The target is a TPM domain-containing protein from Nitriliruptoria.

Target sequence: MRRAARAALMALTTLPLTACGEPPVDLDVPEREPGQVVLDQAEILDQAEIEDRLRPFDDRDVVALTYETEQASRGEARRAGQLLIEQWGADVALVAVARPGDFESTIVDREDPRDRQRFFGIEPVDTFDVPGSLREEIVEETVPAIAVDNDWQQVFLAAAEDLRVGLAEREEREAGPGEPQTE

Starting nanobody, numbered sequentially along the chain: QVQLVESGGGSVQAGGSLRLSCAASGYTENIIFMGWFRQAPGKEREGVAALRRRRGIPYYADSVKGRFTVSLDNAKNTVYLQMNSLKPEDTALYYCAAEVPIWKSGGDIKTRIYWGQGTQVTVSA

Predicted complex (target, then binder):
Amino acid sequence: MRRAARAALMALTTLPLTACGEPPVDLDVPEREPGQVVLDQAEILDQAEIEDRLRPFDDRDVVALTYETEQASRGEARRAGQLLIEQWGADVALVAVARPGDFESTIVDREDPRDRQRFFGIEPVDTFDVPGSLREEIVEETVPAIAVDNDWQQVFLAAAEDLRVGLAEREEREAGPGEPQTE
Amino acid sequence: QVQLVESGGGSVQAGGSLRLSCAASGYTENIIFMGWFRQAPGKEREGVAALRRRRGIPYYADSVKGRFTVSLDNAKNTVYLQMNSLKPEDTALYYCAAEVPIWKSGGDIKTRIYWGQGTQVTVSA
């Protein structure tokens, strides 16, 4: 049986906000299963293929998150990634968040065809350094070039690969030319 | 800033055929989908058929599968709907729609939908 944990039903137009700040993250993070690296709540991924890409990261715990919420935003994606890292004890989260229906492959599938609101982010834990230029390249170049085709599977596969390669290249520079590198 | 102009609507007897066209102009190089919706009197608007501008499987509503064919001429930025074996229940105002990315930076992957004015298709028994 599919475990589609929708934390929020159809929410009313607003949540009570105590200040002019950001609303609470609209994400219910389940207890992590042993070895789990994918939380595909939007049900848009072939999870086994993503797991095969994420598990070979060297000594890093990289996780993937997808979900839908009416409050999808860049900030929502960032905070969701931070929440997942905190609760699962991961090093990096790759996050895609969209308003309900906005991940779908075509506008004619949608019950309510509207402008799409979709966001992708890379969120490292505070103690793990992902170079800003690497994050920017993935988020602003790699991902949008694929996401125009609504191929979210390839978005995650390509983002993960670019992250792996970029981190490995950084380690090679820091270790010096004569030291062996492992994959 | 995309403008869409439909043409090819009209009246036909049941069993007949019509071909609708929708030409896009403006910033068309970024269009990722084009497709057709329709709205019959007293009913909600519904999706009919669509294509991804790059390679993709066409989408068809169940009610039109096998009778309608959507195609796209990328050089002309024009989507077509060939409607065969028309039935009175196909009577509707047919709208063209196009989807365009409007992202800025920082992980925003947003789109906007542009709509045509519609073209009337009337199928008499």
């Amino acid at each position: 049986m599919r475990r589609a944990a929708r934390a929020a039903l159809m929410a009313l137009t607003t949540l009570p906000l105590t200040a002019c700040g950001e609303p609470p993250v609209d994400l219910d993070v389940p207890e992590r299963e042993p070895g789990q690296v994918v939380l595909d709540q939007a049900e848009i991924l072939d999870q086994a293929e993503i797991e095969d890409r994420l598990r070979p990261f060297d000594d890093r715990d990289v996780v993937a998150l997808t979900y839908e919420t009416e409050q999808a935003s860049r900030g929502e994606a960032r905070r969701a990634g931070q929440l997942l890292i905190e609760q699962w004890g991961a090093d990096v989260a790759l996050v895609a968040v969209a308003r309900p229906g906005d991940f779908e492959s075509t506008i004619v599938d949608r019950e309510d065809p509207r402008d799409r609101q979709r966001f992708f982010g890379i969120e490292p834990v505070d103690t793990f350094d992902v170079p800003g230029s690497l994050r920017e390249e993935i988020v602003e170049e790699t991902v949008p070039a694929i996401a125009v085709d609504n191929d979210w599977q390839q978005v995650f596969l390509a983002a993960a690969e670019d992250l792996r390669v970029g981190l490995a290249e950084r380690e090679e520079r820091e270790a010096g030319p004569g030291e062996p590198q492992t994959e | 800033q995309v403008q869409l102009v439909e043409s090819g609507g009209g009246s036909v007897q049941a069993g007949g055929s019509l071909r609708l066209s929708c030409a896009a102009s403006g910033y068309t190089e970024n269009i990722i989908f084009m497709g057709w919706f329709r709205q019959a009197p007293g009913k909600e608007r519904e999706g009919v058929a669509a294509l991804r501008r790059r390679r993709g499987i066409p989408y068809y509503a169940d009610s039109v599968k096998g009778r309608f064919t959507v195609s796209l001429d990328n050089a002309k930025n024009t989507v077509y709907l060939q409607m065969n074996s028309l039935k009175p229940e196909d009577t509707a105002l047919y709208y063209c729609a196009a989807e365009v990315p409007i992202w800025k930076s920082g992980g925003d992957i947003k789109t906007r939908i542009y709509w045509g004015q519609g073209t009337q298709v009337t199928v008499s028994a």

Every structure and outcome here comes from computation, and no affinity has been measured.

## Trial 1: binder positions 33 and 109

Tyrosine goes in place of Phe33, which rests on the target's Ser105 and Thr106, and tryptophan in place of Ile109, which lies against the target's Arg118, Ala147 and Trp152. The variant is predicted to bind far less strongly than the parent sequence, which is retained. No reliable pose emerges. Tryptophan may be too large for its site, though tyrosine could also contribute.

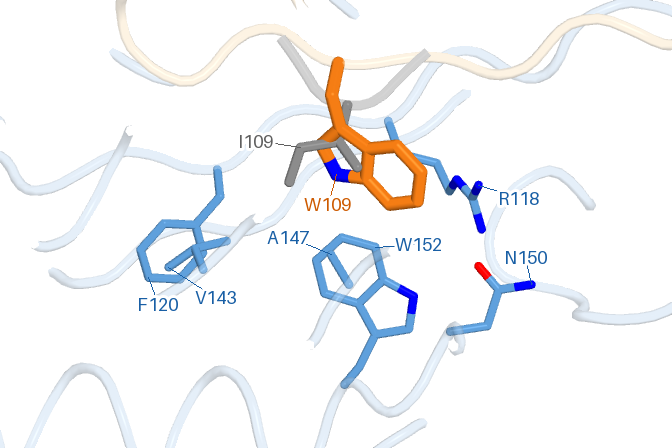
Tryptophan in place of Ile109 near the target's Arg118, Ala147 and Trp152, with the old side chain gray, the new one orange and target residues blue. Only one of the repeated predictions is pictured each time, with dashes for its possible hydrogen bonds; only those that persist from model to model count as bonds in the text.

## Trial 2: binder positions 54 and 112

Tyrosine replaces Arg54 and serine replaces Arg112, which form salt bridges with the target's Asp149 and Asp115, respectively. The predicted hold on the target is much looser, so both mutations are dropped. The complex cannot be modelled with confidence, but removing two charge pairs at once is a plausible cause.

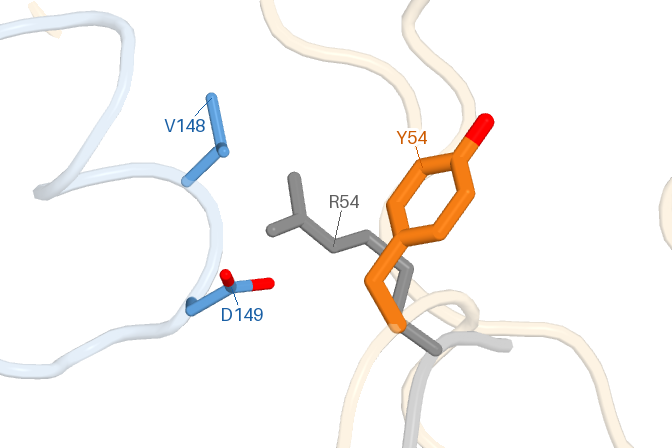
Tyrosine in place of Arg54, beside the target's Val148 and Asp149.

## Trial 3: binder positions 54 and 113

Histidine replaces Arg54, the partner of the target's Asp149, and tyrosine replaces Ile113, which nestles against the target's Ile107, Pro113 and Arg114. According to the model, binding decreases sharply, and the parent sequence stays. With no trustworthy pose to inspect, crowding by the tyrosine ring is only a guess.

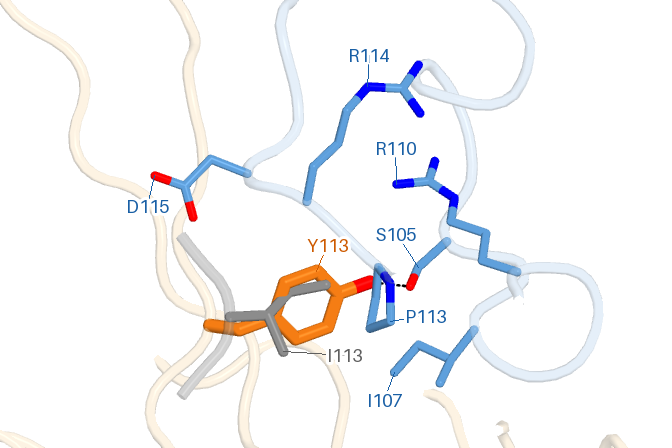
Tyrosine in place of Ile113, near the target's Ile107, Pro113 and Arg114.

## Trial 4: binder positions 54 and 111

Leucine replaces Arg54, again removing the charge facing the target's Asp149. Glycine replaces Thr111, which touches and hydrogen-bonds to the target's Arg116. Predicted affinity declines steeply, and neither is kept. Leu54 finds no lasting partner, Gly111 keeps only its backbone bond, and the binder's Arg112 packs less against the target's Asp115. Glycine's flexibility may loosen this stretch of the CDR3 loop.

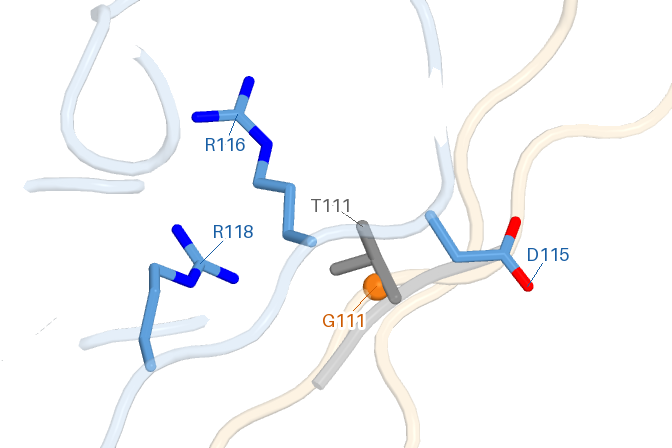
Glycine in place of Thr111, with the target's Asp115, Arg116 and Arg118.

## Trial 5: binder positions 32 and 59

Serine replaces Ile32, which only grazes the target's Val148, and tryptophan replaces Tyr59, which covers the target's Thr106 and Val108. Modelled binding is weaker than that of the parent sequence, which stands. Trp59 trades the target's Thr106 for a hydrogen bond to Asp109. Ser32 now meets the target's Val148 while the binder's Trp103 leaves it, possibly a poor exchange for a hydrophobic surface.

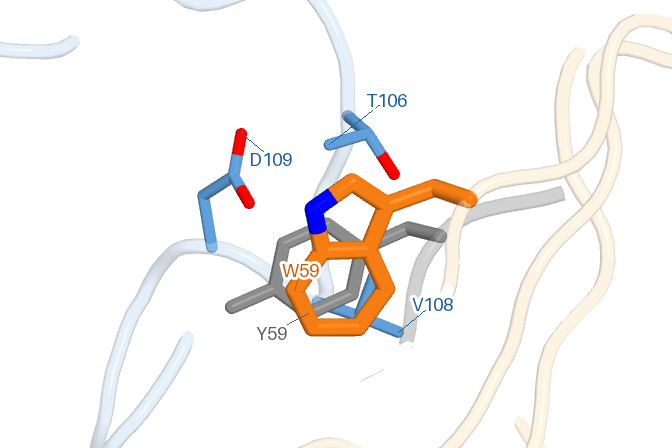
Tryptophan in place of Tyr59, by the target's Thr106, Val108 and Asp109.

## Trial 6: binder positions 59 and 111

Tryptophan again replaces Tyr59, over the target's Thr106 and Val108, now with methionine in place of Thr111, the neighbor of the target's Arg116. The pair is predicted to be affinity-neutral and is not adopted. Met111 preserves both backbone pairing and packing, so threonine's hydroxyl seems dispensable. Trp59 again bonds to the target's Asp109, and its tolerance here points suspicion in trial 5 toward Ser32.

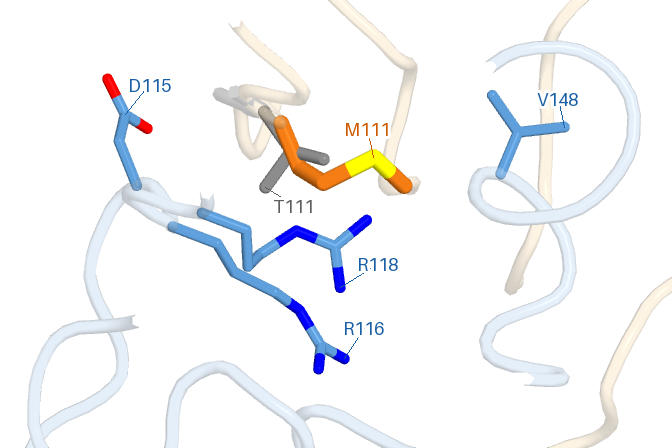
Methionine in place of Thr111, near the target's Asp115, Arg116 and Arg118.

## Trial 7: binder positions 105 and 108

Asparagine replaces Ser105, whose backbone bonds to the target's Arg74. Threonine replaces Asp108, which forms a salt bridge with that arginine and touches the target's Phe119. The variant is expected to bind less strongly, and is set aside. Both links to Arg74 vanish, though Thr108 still reaches Phe119. Contacts also shift around the binder's Arg52 and Trp103, obscuring the cause.

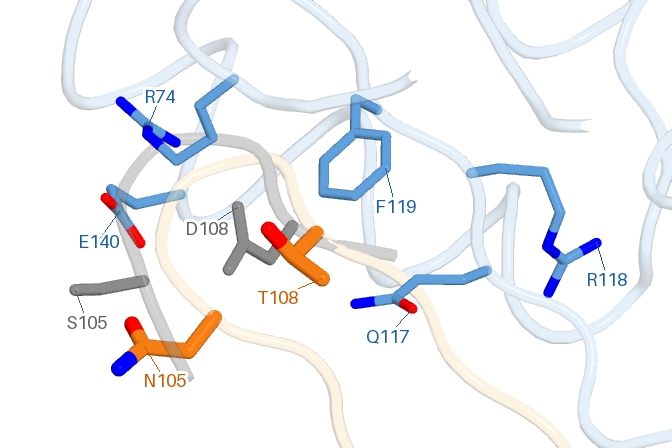
Threonine in place of Asp108 and asparagine in place of Ser105, near the target's Arg74, Phe119 and Glu140.

## Trial 8: binder positions 105 and 111

Phenylalanine replaces Ser105, next to the target's Arg74, and lysine replaces Thr111, against the target's Arg116. The computed hold is far looser, leaving the parent sequence unchanged. No dependable pose is found. Since methionine fits at 111, lysine's positive charge among target arginines is more suspect than its length, although phenylalanine may also interfere.

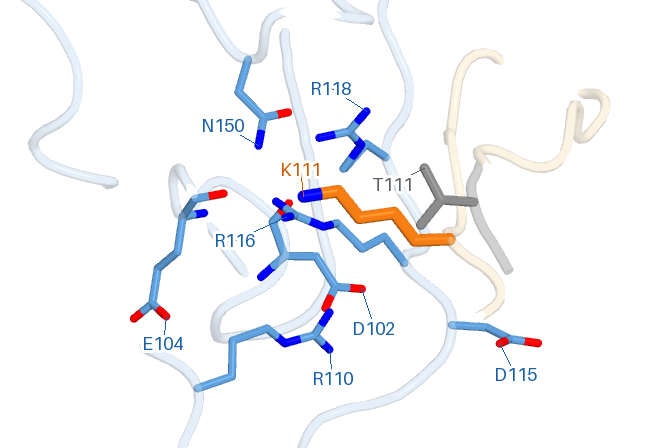
Lysine in place of Thr111, overlaid on the parent pose near the target's Arg110, Arg116 and Arg118.

## Trial 9: binder positions 105 and 109

Lysine replaces Ser105, the backbone partner of the target's Arg74, and valine replaces Ile109, beside the target's Arg118, Ala147 and Trp152. In the model, binding decreases, so both are discarded. Lys105 keeps the backbone bond and reaches the target's Glu140. Val109 still pairs with the target's Arg118 but loses Ala147, suggesting that it underfills the site.

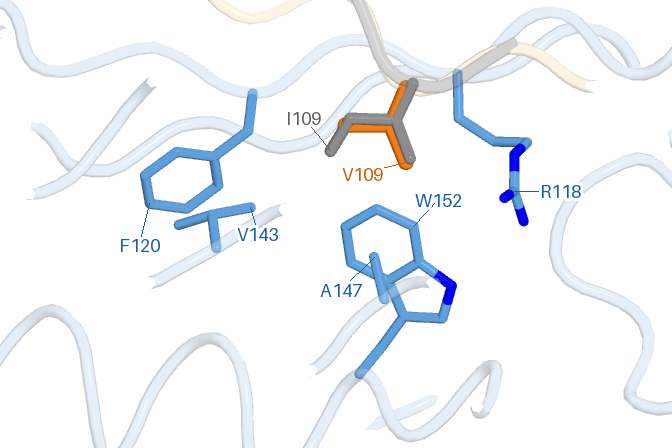
Valine in place of Ile109, with the target's Arg118, Ala147 and Trp152.

## Trial 10: binder positions 59 and 110

Serine replaces Tyr59, over the target's Thr106 and Val108, and glycine replaces Lys110, along the target's Gln117 and Phe119. Predicted affinity holds steady, and the parent sequence is retained. Ser59 keeps only the Val108 contact, Gly110 makes almost none, and the binder's Asp108 loses its bridge to the target's Arg74. These interactions apparently contribute little.

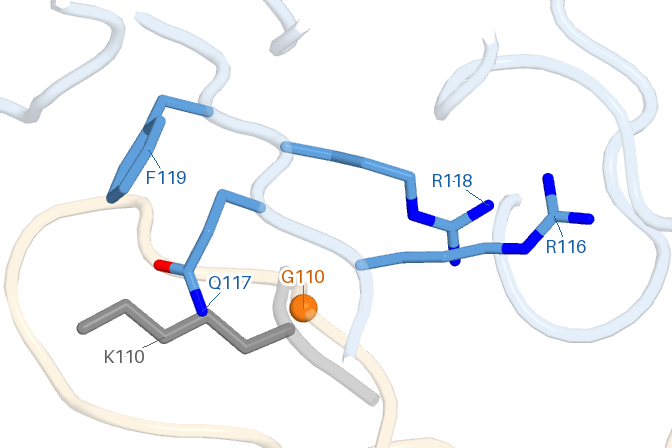
Glycine in place of Lys110, near the target's Gln117 and Phe119.

## Trial 11: binder positions 33 and 108

Glutamate replaces both Phe33, on the target's Ser105 and Thr106, and Asp108, by the target's Arg74 and Phe119. Modelled binding is stronger, and this variant becomes the parent sequence. Glu33 hydrogen-bonds to the target's Thr106 and Ile107 backbone, satisfying polar groups as phenylalanine cannot. Glu108 gives up the target's Arg74 but bonds to Gln117 and stays on Phe119. The binder's Ser105 also gains a bond to the target's Glu140. These new bonds probably help, but neither mutation can be credited alone.

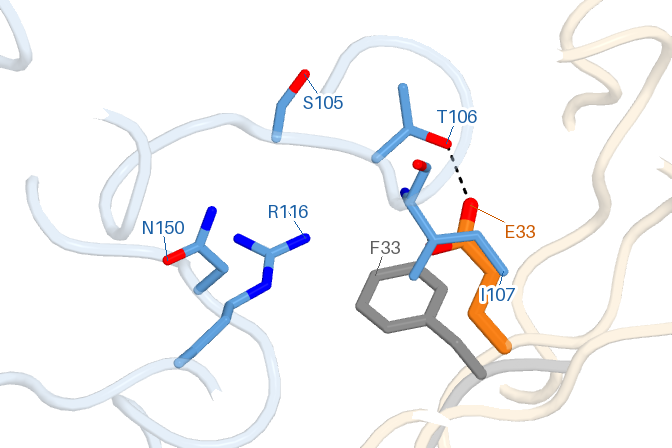
Glutamate in place of Phe33, with the target's Ser105, Thr106 and Ile107.

## Trial 12: binder positions 35 and 107

Serine replaces Gly35, in faint contact with the target's Ile107, and tryptophan replaces Gly107, whose backbone pairs with the target's Phe120. The pair is predicted to reduce affinity and is not kept. Ser35 remains marginal. Trp107 reaches the target's Arg74, Val139 and Glu140, but the Phe120 pairing disappears, as does the bond from the binder's Gly106 to Glu140. Bulk may distort this turn.

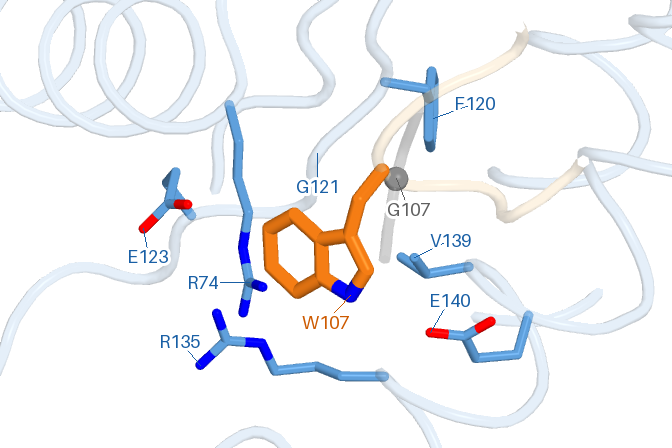
Tryptophan in place of Gly107, near the target's Arg74, Phe120, Val139 and Glu140.

## Trial 13: binder positions 105 and 110

Glycine replaces Ser105, now bonded to the target's Glu140, and aspartate replaces Lys110, now against the target's Asp115. The variant is predicted to bind about as strongly as the parent sequence, which stays. Gly105 loses its bond, while Asp110 touches the target's Gln117 and bonds to the Arg118 backbone. Either the effects offset, or neither side chain matters much.

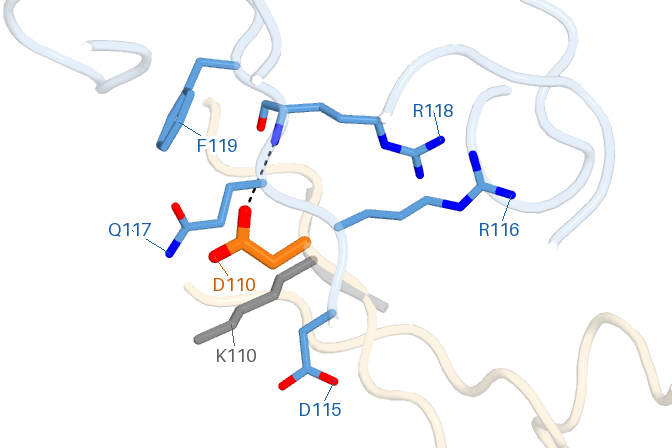
Aspartate in place of Lys110, with the target's Asp115, Gln117 and Arg118.

## Trial 14: binder positions 54 and 59

Histidine replaces Arg54, bridged to the target's Asp149, and isoleucine replaces Tyr59, which touches the target's Thr106 and Val108 and bonds to Asp109. The predicted hold is neither tighter nor looser, and neither mutation is adopted. His54 only brushes Asp149, and Ile59 loses Asp109. The bridge thus seems expendable here, which suggests that the accompanying mutations drove the losses in trials 2 to 4.

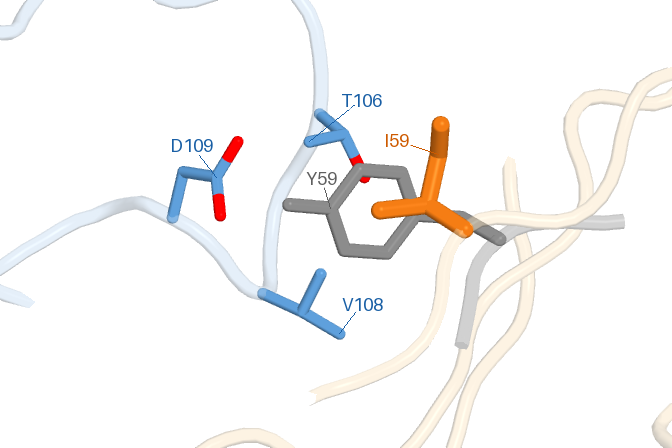
Isoleucine in place of Tyr59, by the target's Thr106, Val108 and Asp109.

## Trial 15: binder positions 107 and 113

Phenylalanine replaces Gly107, paired with the target's Phe120, and aspartate replaces Ile113, on the target's Ile107 and Pro113. According to the model, binding decreases, so the parent sequence stands. Phe107 preserves the backbone pairing and adds packing, while Asp113 gains a backbone bond to the target's Arg114. The cost may come from placing a charge on a hydrophobic patch, or again from bulk at 107.

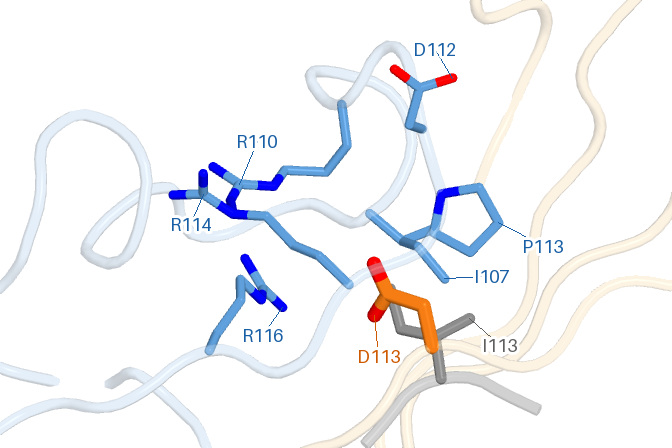
Aspartate in place of Ile113, near the target's Ile107, Pro113 and Arg114.

## Trial 16: binder positions 52 and 109

Serine replaces Arg52, which bridges to the target's Asp149 and bonds to the backbones of that residue and the target's Ser105. Leucine replaces Ile109, against the target's Arg118, Ala147 and Val148. Computed affinity holds steady, and neither is carried forward. Ser52 loses regular contact. Leu109 keeps the backbone bonds and touches the target's Pro144, Ala147 and Trp152, suggesting that a side chain of isoleucine's size suits this site.

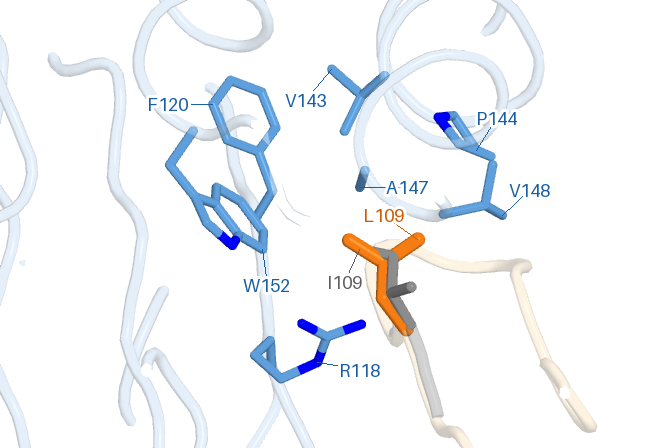
Leucine in place of Ile109, among the target's Arg118, Pro144, Ala147 and Trp152.

## Trial 17: binder positions 108 and 112

Leucine replaces Glu108, bonded to the target's Gln117, and tyrosine replaces Arg112, bridged to the target's Asp115. Predicted binding is far weaker than that of the parent sequence, which is retained. Both new residues still touch those partners, but the hydrogen bond and salt bridge are gone. Trial 13 tolerated losing that hydrogen bond, and trial 2 also removed Arg112, making the salt bridge the likelier cause.

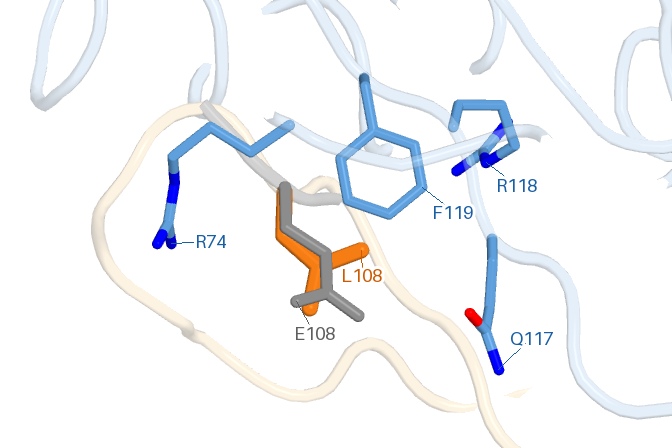
Leucine in place of Glu108, with the target's Gln117 and Phe119.

## Trial 18: binder positions 32 and 52

Threonine replaces Ile32, on the target's Val148, and lysine replaces Arg52, which engages the target's Ser105 and Asp149. The pair is predicted to enhance affinity and is kept. Thr32 stays on Val148, and Lys52 retains both backbone bonds without the salt bridge. The binder's Glu99 gains a hydrogen bond to the target's Asn150, while Tyr59 loses the target's Asp109. These small shifts do not clearly explain the gain.

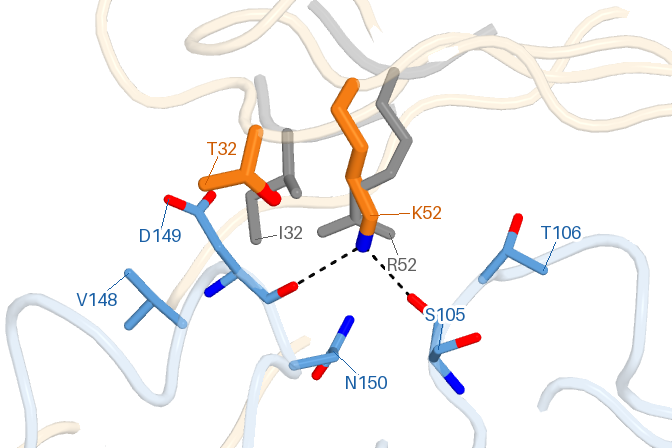
Lysine in place of Arg52 and threonine in place of Ile32, near the target's Ser105, Val148 and Asp149.

## What the target wants from a binder

The best design carries Thr32, Glu33, Lys52 and Glu108. It has a confidently modelled interface and is predicted to bind far better than the starting nanobody.

Final sequence: QVQLVESGGGSVQAGGSLRLSCAASGYTENITEMGWFRQAPGKEREGVAALKRRRGIPYYADSVKGRFTVSLDNAKNTVYLQMNSLKPEDTALYYCAAEVPIWKSGGEIKTRIYWGQGTQVTVSA

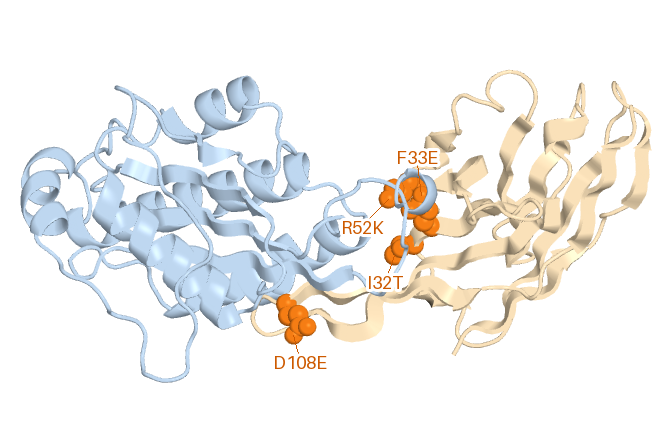
The final complex, with the target pale blue, the binder pale orange and side chains that differ from the start as orange spheres.

The predictions favor a CDR3 whose backbone, at positions 107, 109 and 111, pairs with the target's Phe120, Arg118 and Arg116. Along it they favor glycine at 107, isoleucine or leucine at 109, threonine or methionine at 111, arginine at 112 facing the target's Asp115, and isoleucine at 113 on the target's Ile107 and Pro113. The binder's Phe37, Glu99 and Trp115 also contact the target but remain untested.

Around this core, the predictions favor glutamates at 33 and 108 that hydrogen-bond to the target's Thr106 and Gln117, and threonine at 32 paired with lysine at 52. Binder positions 54, 59 and 110 appear more forgiving.

Every mutation is tested in a pair, so the warnings are inferences. The predictions argue against aromatic bulk at 107, 109 or 113, larger residues at 105, valine at 109, glycine or lysine at 111, aspartate at 113, and giving up Arg112.